# Editing a nanobody against a Bacteroides helix-turn-helix regulator

Target, a helix-turn-helix transcriptional regulator from Bacteroides: MDWNFISTVKRHVENNIDNQSFNVETLCSLMGMSRTSFYNKLKSLTDQAPADYIRLIRLEYAIRLLKEGEHNITEISEMTGFNDARYFRQVFKKHFNVSPSQYGKKIREHR

Starting binder, a 113-residue nanobody: QVQLVESGGGLVQPGRSLRLSCAASGYTFDDKPAAWYRQAPGKQRELVASIISLVLTKYADSVKGRFTISRDNGKNTVYLQMNSLKPEDTAVYYCNVEGGKYWGQGTQVTVSS

In silico complex, binder last:
Amino acid sequence: MDWNFISTVKRHVENNIDNQSFNVETLCSLMGMSRTSFYNKLKSLTDQAPADYIRLIRLEYAIRLLKEGEHNITEISEMTGFNDARYFRQVFKKHFNVSPSQYGKKIREHR
Amino acid sequence: QVQLVESGGGLVQPGRSLRLSCAASGYTFDDKPAAWYRQAPGKQRELVASIISLVLTKYADSVKGRFTISRDNGKNTVYLQMNSLKPEDTAVYYCNVEGGKYWGQGTQVTVSS
Repeated sequence: MDWNFISTVKRHVENNIDNQSFNVETLCSLMGMSRTSFYNKLKSLTDQAPADYIRLIRLEYAIRLLKEGEHNITEISEMTGFNDARYFRQVFKKHFNVSPSQYGKKIREHR
Repeated sequence: QVQLVESGGGLVQPGRSLRLSCAASGYTFDDKPAAWYRQAPGKQRELVASIISLVLTKYADSVKGRFTISRDNGKNTVYLQMNSLKPEDTAVYYCNVEGGKYWGQGTQVTVSS
């Protein structure tokens, strides 16, 4: 598995984590790849379309912020480039089957 | 320097479970990618499961729903929980990090009546 490619994608997204205008087109440009080539390679490595993968990286970053416990949900949604807290909660719950608040509570209970 | 040690293999009957462990020294898993591969005699090594990130795992189709990869950063260990084992799962299982740079010695899993 080409972990160098995966880590490079992650680095580009994280360097732009709070930029709400960051999209697949910008990411392809940073990778120096056509949209088709990028899609095919990312899909084969991760089973994810590029837009979905960007969203997953944002969710991962949000988990790290929830673990710190220093920010409320609205702040975390803004810091991770989601458009609003309601959308963030919906996306988060869809992927983890719990709300961001419930997830944060579980992390703190395992301290 | 970097050492990966797999354990937890053995001989089990079909339908039983095993949990494999991969303990690392000289390397810290943290949120880094990690994977389990397996190789049966006369076959190519194949990906079984990988942790791509904190939020994304990937499984071979043949093990989906039966195997679960997980990580315990407090113990610097990656696990493979293998449920509902089948004879086809018989192989040496290897832990891998750094995109194939570091491999363990492997642990034998044999599923046989």

Residues are numbered sequentially along each chain, not by an antibody scheme. The site is mostly helical. The nanobody's CDR2 loop lies against target W3, T46, Y53, L56 and F96, a largely nonpolar surface, and also meets the acidic D47 and E60. CDR1 adds a contact with W3.

All structures and effects on binding are computed predictions, presumably reasonable but not measured. Each variant is made from the best design so far, called the parent, and compared with it.

## Variant 1

The edits are P to W at position 33, L to Y at 54 and K to V at 58. In the parent, P33 touches target W3, L54 contacts target E60 and makes a backbone hydrogen bond to it, and K58 reaches target S44 and D47.

In this mutant, predicted target binding is greatly diminished. No reliable bound arrangement emerges, so the loss cannot be traced to one edit.

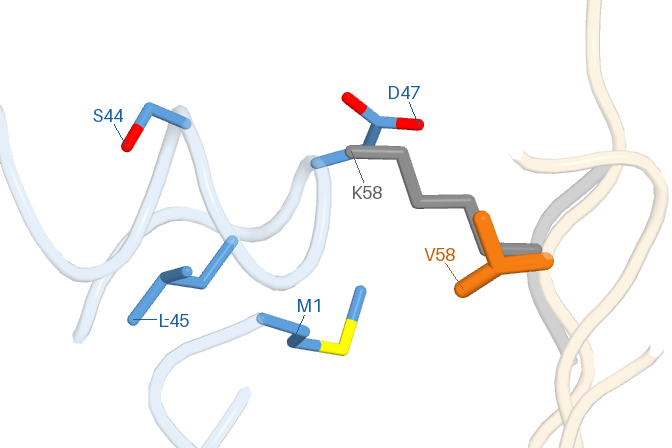
K to V at position 58, overlaid on the parent's pose, with the old side chain gray, the new one orange and target S44, L45 and D47 blue. Only one of the repeated predictions is pictured each time, with dashes for its possible hydrogen bonds; a bond that most other predictions lack is treated as absent in the text.

## Variant 2

The edits are P to V at position 33 and V to Y at 55. P33 rests on target W3, and V55 sits among target L56, E60 and F96.

Following these edits, the complex is predicted to be far less stable, and its geometry is uncertain. Tyrosine may crowd the space around position 55, though the proline edit could also contribute.

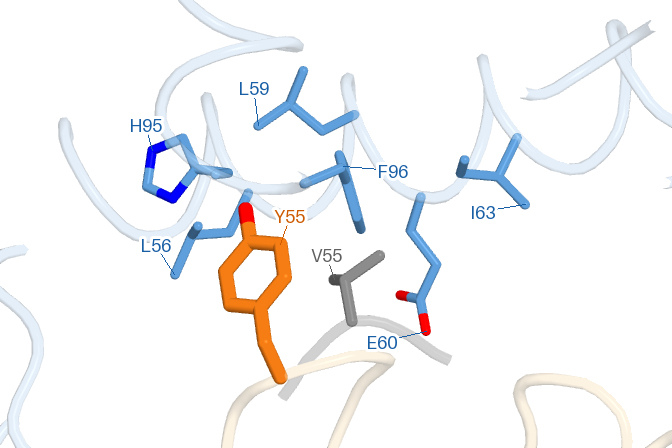
V to Y at position 55, with target L56, E60 and F96.

## Variant 3

This variant combines D to E at position 31, K to D at 58 and G to A at 99. D31 lies near the like-charged target E60, K58 lies against target D47, and G99 in CDR3 grazes target W3.

The edited binder is expected to bind much more weakly and cannot be placed reliably. Repulsion between binder D58 and target D47 is one possible cause.

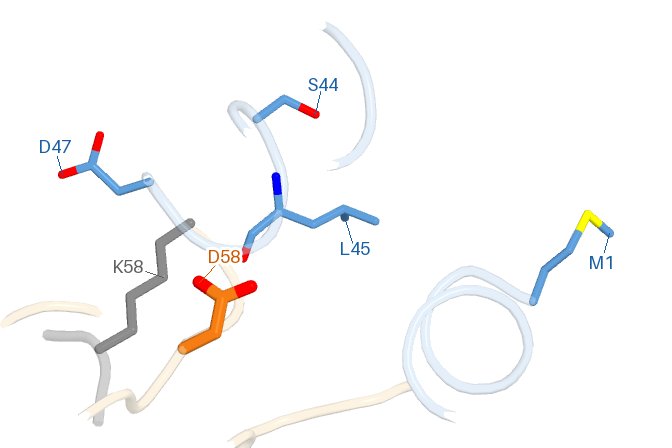
K to D at position 58, with target S44, L45 and D47.

## Variant 4

The single edit is L to F at position 56. This binder leucine nestles against target T46, Q48, Y53 and the target's own L56.

This CDR2 edit sharply weakens predicted binding, leaving no dependable pose. Since both side chains are hydrophobic, shape is the likely problem: a broad, rigid ring may not fit where leucine does.

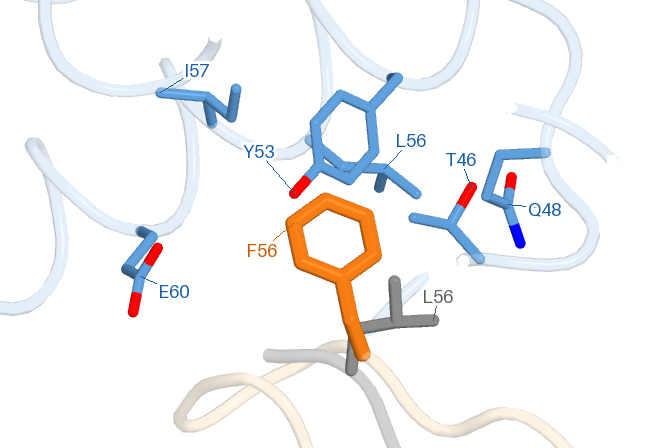
L to F at position 56, with target T46, Q48, Y53 and L56.

## Variant 5

The edits are I to F at position 52 and L to Y at 56. I52 touches target W3, I6 and T46, while binder L56 occupies the neighboring patch around target Y53.

Modelled binding of the mutant is greatly diminished, and its contacts are unresolved. The result fits a shortage of room for rings at position 56, although F52 may share responsibility.

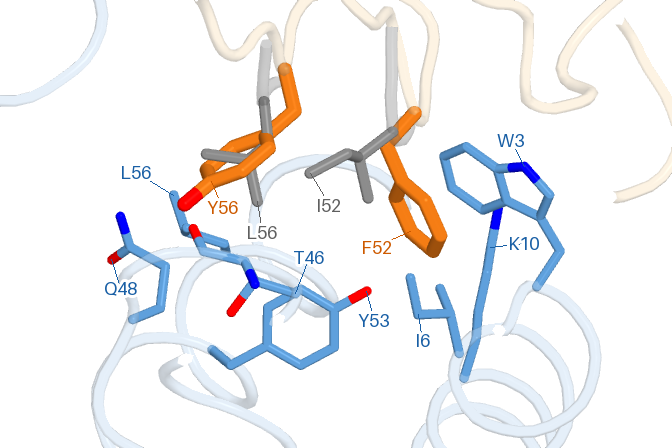
I to F at position 52 and L to Y at 56, overlaid on the parent's pose, with target W3, T46 and Y53.

## Variant 6

The edits are S to G at position 50 and G to F at 99. S50 rests against target W3, which G99 only brushes.

The computed complex is about equally stable, and the parent is kept. F99 reaches target D2, W3, I6 and L45, and binder E98 also meets W3. However, G50 makes no lasting contact, I52 leaves target W3 and I6, and L54 loses its hydrogen bond to target E60. Gains and losses appear to cancel.

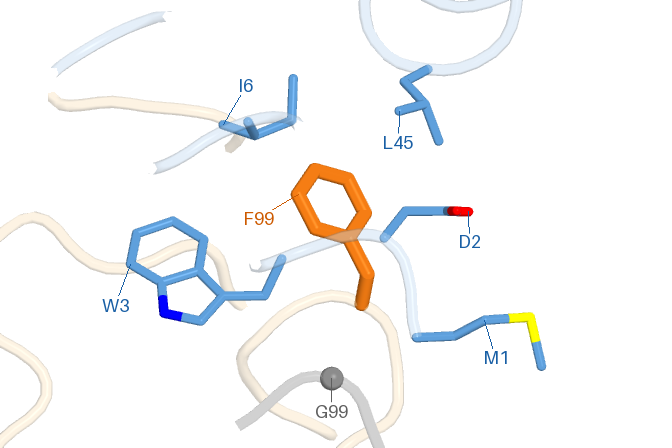
G to F at position 99, with target D2, W3, I6 and L45.

## Variant 7

The edit is K to S at position 58. The lysine hydrogen-bonds to the backbone of target S44 and lies against target D47.

Following this edit, the binder is predicted to bind more weakly. Its placement is uncertain, but serine is probably too short to replace the lysine's packing or its hydrogen bond.

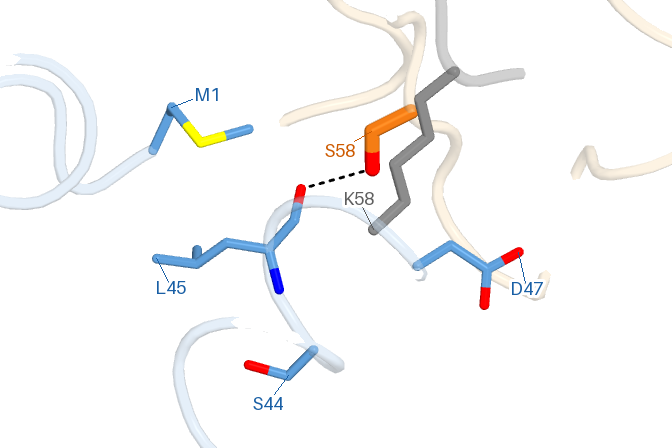
K to S at position 58, with target S44, L45 and D47.

## Variant 8

The edits are A to V at position 34 in CDR1 and G to D at 100 in CDR3. Neither original residue contacts the target consistently.

Together these edits strengthen predicted binding, and the variant becomes the parent. Neither new residue makes a steady contact, and L54 loses its hydrogen bond to target E60, so the contacts do not explain the gain. An effect on loop shape is possible.

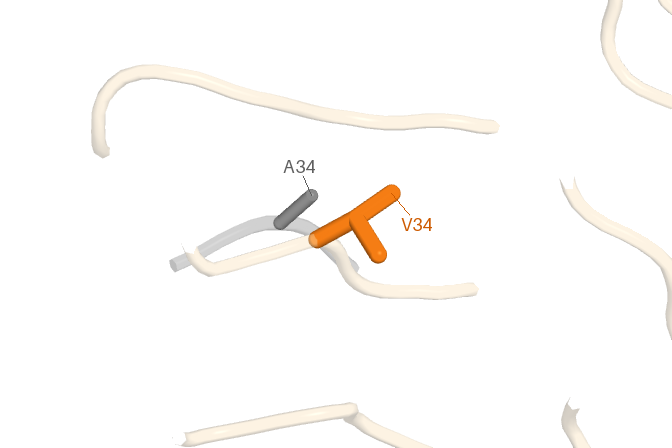
A to V at position 34, with no target residue near enough to draw.

## Variant 9

This variant combines D to I at position 31, V to H at 55 and K to S at 58. D31 is near target E60. In this parent, V55 adds a backbone hydrogen bond with target H95 to its packing, and K58 bonds to the backbones of target S44 and L45.

Predicted binding of the mutant falls steeply, with no trustworthy pose. Serine at 58 is already unfavorable alone, and polar histidine may suit the surroundings of position 55 poorly.

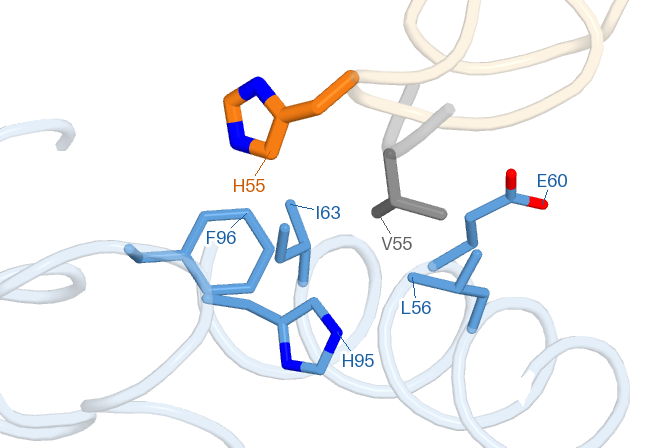
V to H at position 55, with target L56, E60, H95 and F96.

## Variant 10

The edits are P to E at position 33, I to N at 52 and S to I at 53. P33 touches target W3, I52 touches target W3 and T46, and S53 skims target E60.

The modelled complex is far less stable and has no well-defined arrangement. The edits plausibly mismatch the surface, offering polar groups to a tryptophan ring and a hydrocarbon to a carboxylate.

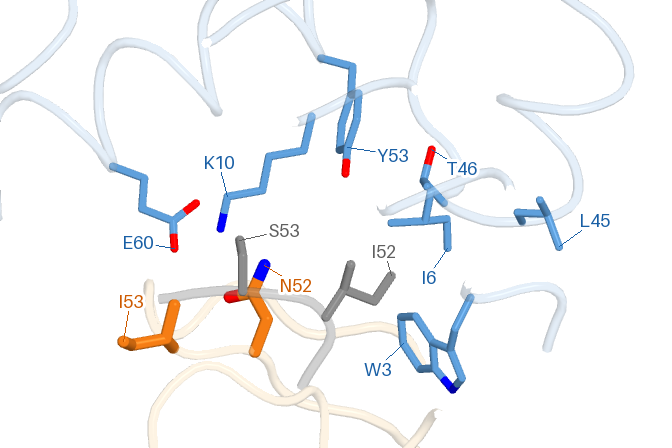
I to N at position 52 and S to I at 53, overlaid on the parent's pose, with target W3, T46 and E60.

## Variant 11

The edits are S to G at position 53, L to R at 54 and G to F at 99. S53 lightly touches target E60, L54 leans on it, and G99 grazes target W3.

This binder is expected to bind far more weakly, and its contacts cannot be assigned. Because F99 is tolerated in variant 6, suspicion falls on the CDR2 edits, which may loosen the loop and disturb its packing.

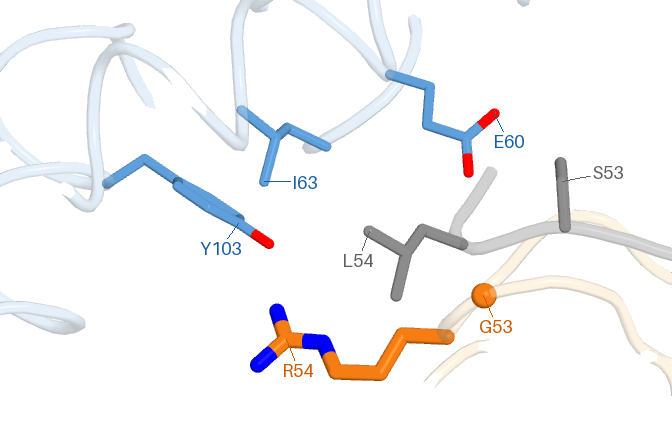
L to R at position 54 and S to G at 53, overlaid on the parent's pose, with target E60, I63 and Y103.

## Variant 12

The edits are I to T at position 52 and G to Y at 99. I52 lies against target W3 and T46, while G99 just reaches W3.

This pair of edits greatly weakens predicted binding and yields no reliable pose. The smaller, more polar threonine may cover W3 poorly, but its effect cannot be separated from the tyrosine's.

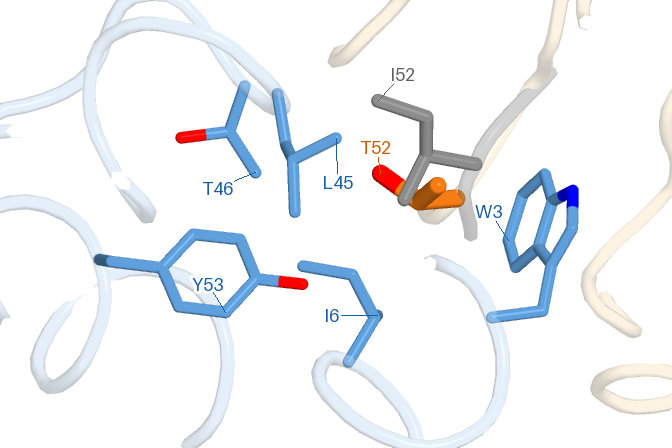
I to T at position 52, with target W3, I6 and T46.

## Variant 13

The edit is V to F at position 55. The valine contacts target L56, E60 and F96, and its backbone bonds to target H95.

In this mutant, computed binding is diminished. F55 additionally reaches target L59 and I63, and L54 regains its bond to target E60. However, the H95 bond disappears, binder L56 leaves target T46, and K58 loses its bond to target L45. The ring seems to gain contacts by displacing the rest of the loop.

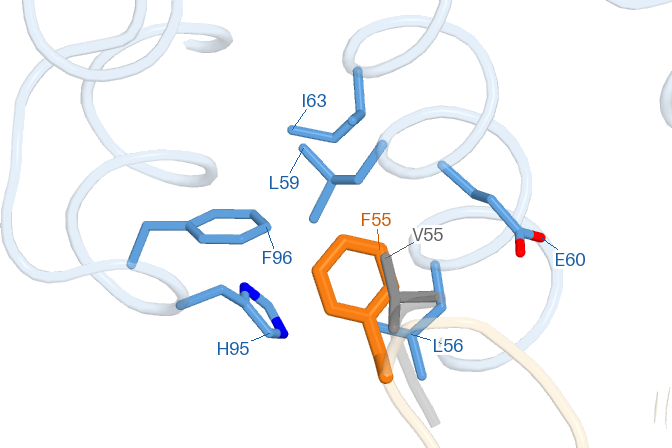
V to F at position 55, with target L56, L59, I63 and F96.

## Variant 14

The edits are I to L at position 52, V to L at 55 and L to I at 56. On the target, the first original residue touches W3 and T46; the second L56, E60, H95 and F96; and the third T46, Q48, Y53 and L56.

Following these edits, the complex is predicted to be far more stable, and the variant becomes the parent. L52 keeps the same partners, and I56 retains target Y53 and L56. L55 adds target L59 and I63, and its backbone now bonds to target E60, as do binder S53 and the L54 backbone. K58 trades its bond to target L45 for a salt bridge with target D47.

Leucine at 55 may supply phenylalanine's reach with less bulk, letting the loop settle around E60, but the gain belongs to the three edits jointly.

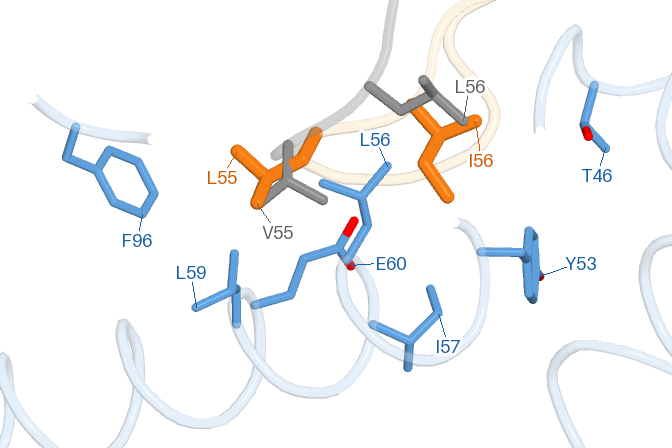
V to L at position 55 and L to I at 56, with target Y53, L56, L59, E60 and F96.

## Variant 15

The edit is K to I at position 58. The lysine bonds to the backbone of target S44, touches target L45 and forms the salt bridge with target D47.

The edited binder is predicted to bind more strongly and becomes the parent. I58 gives up those contacts and rests on target T46, while I56 gains target Q48. Exposed polar interactions often contribute little because water competes for them, so nonpolar packing may be worth more here. Serine presumably offers too little of either.

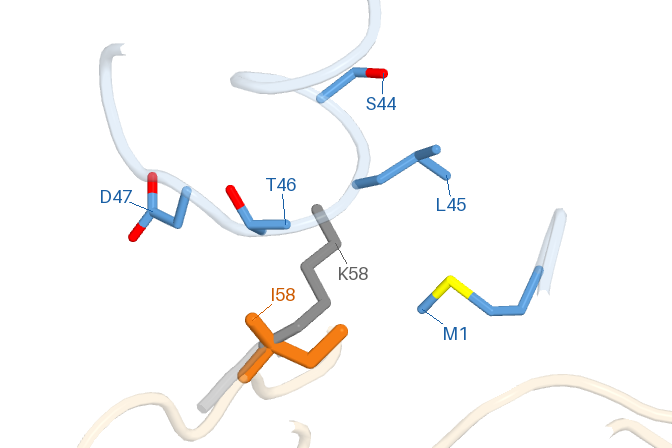
K to I at position 58, with target S44, L45, T46 and D47.

## Variant 16

The edits are G to E at position 99 and D to G at 100. G99 brushes target W3, and D100 lightly touches target M1 and W3.

These CDR3 edits weaken predicted binding, so the parent is kept. E99 lies against target W3 and hydrogen-bonds to target S7, while G100 makes no lasting contact. Binder P33 gains contact with W3 as A35 loses it. Removing D100 may undo part of the gain in variant 8, although neither variant isolates it.

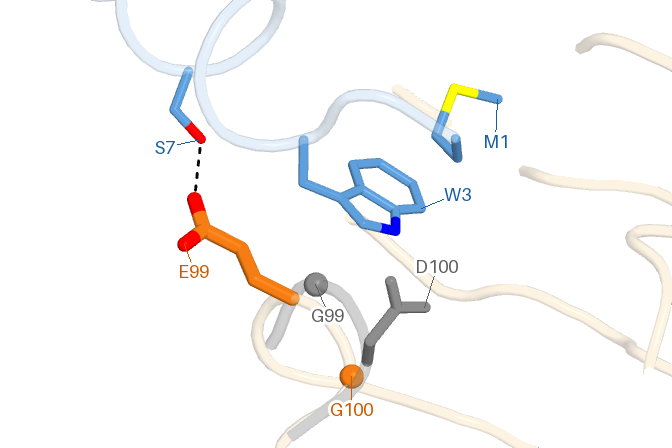
G to E at position 99 and D to G at 100, with target M1, W3 and S7.

## The final design and the target's preferences

The best design is variant 15: QVQLVESGGGLVQPGRSLRLSCAASGYTFDDKPVAWYRQAPGKQRELVASILSLLITIYADSVKGRFTISRDNGKNTVYLQMNSLKPEDTAVYYCNVEGDKYWGQGTQVTVSS

It carries A to V at position 34, I to L at 52, V to L at 55, L to I at 56, K to I at 58 and G to D at 100. Its predicted binding is far better than that of the starting design, and its interface is modelled with confidence.

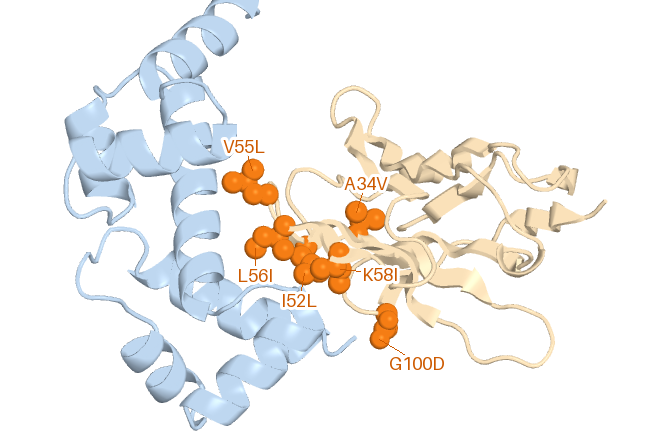
The final complex, with the target pale blue, the binder pale orange and side chains that differ from the start shown as orange spheres.

The predictions favor an interface carried by medium-sized aliphatic side chains in CDR2. Binder L52 covers target W3 and T46; L55 fits among target L56, L59, I63 and F96; I56 meets target Q48, Y53 and L56; and I58 rests on target T46.

They also favor hydrogen-bond donors around target E60, supplied by binder S53 and the backbones of L54 and L55. Outside CDR2, binder D31 forms a salt bridge with target R64, while A35 touches target W3 and framework Y37 hydrogen-bonds to it. V34 and D100 are favored as a pair, without a clear structural reason.

The clearest things to avoid are phenylalanine at 55 or 56 and serine at 58. Other rings at 52, 55 and 56, polar residues at 52 and an acid at 58 also look unfavorable, though they appear only alongside other edits. No variant that enlarges G99 improves on its parent. On this surface, the predictions reward closely fitting side chains over added bulk.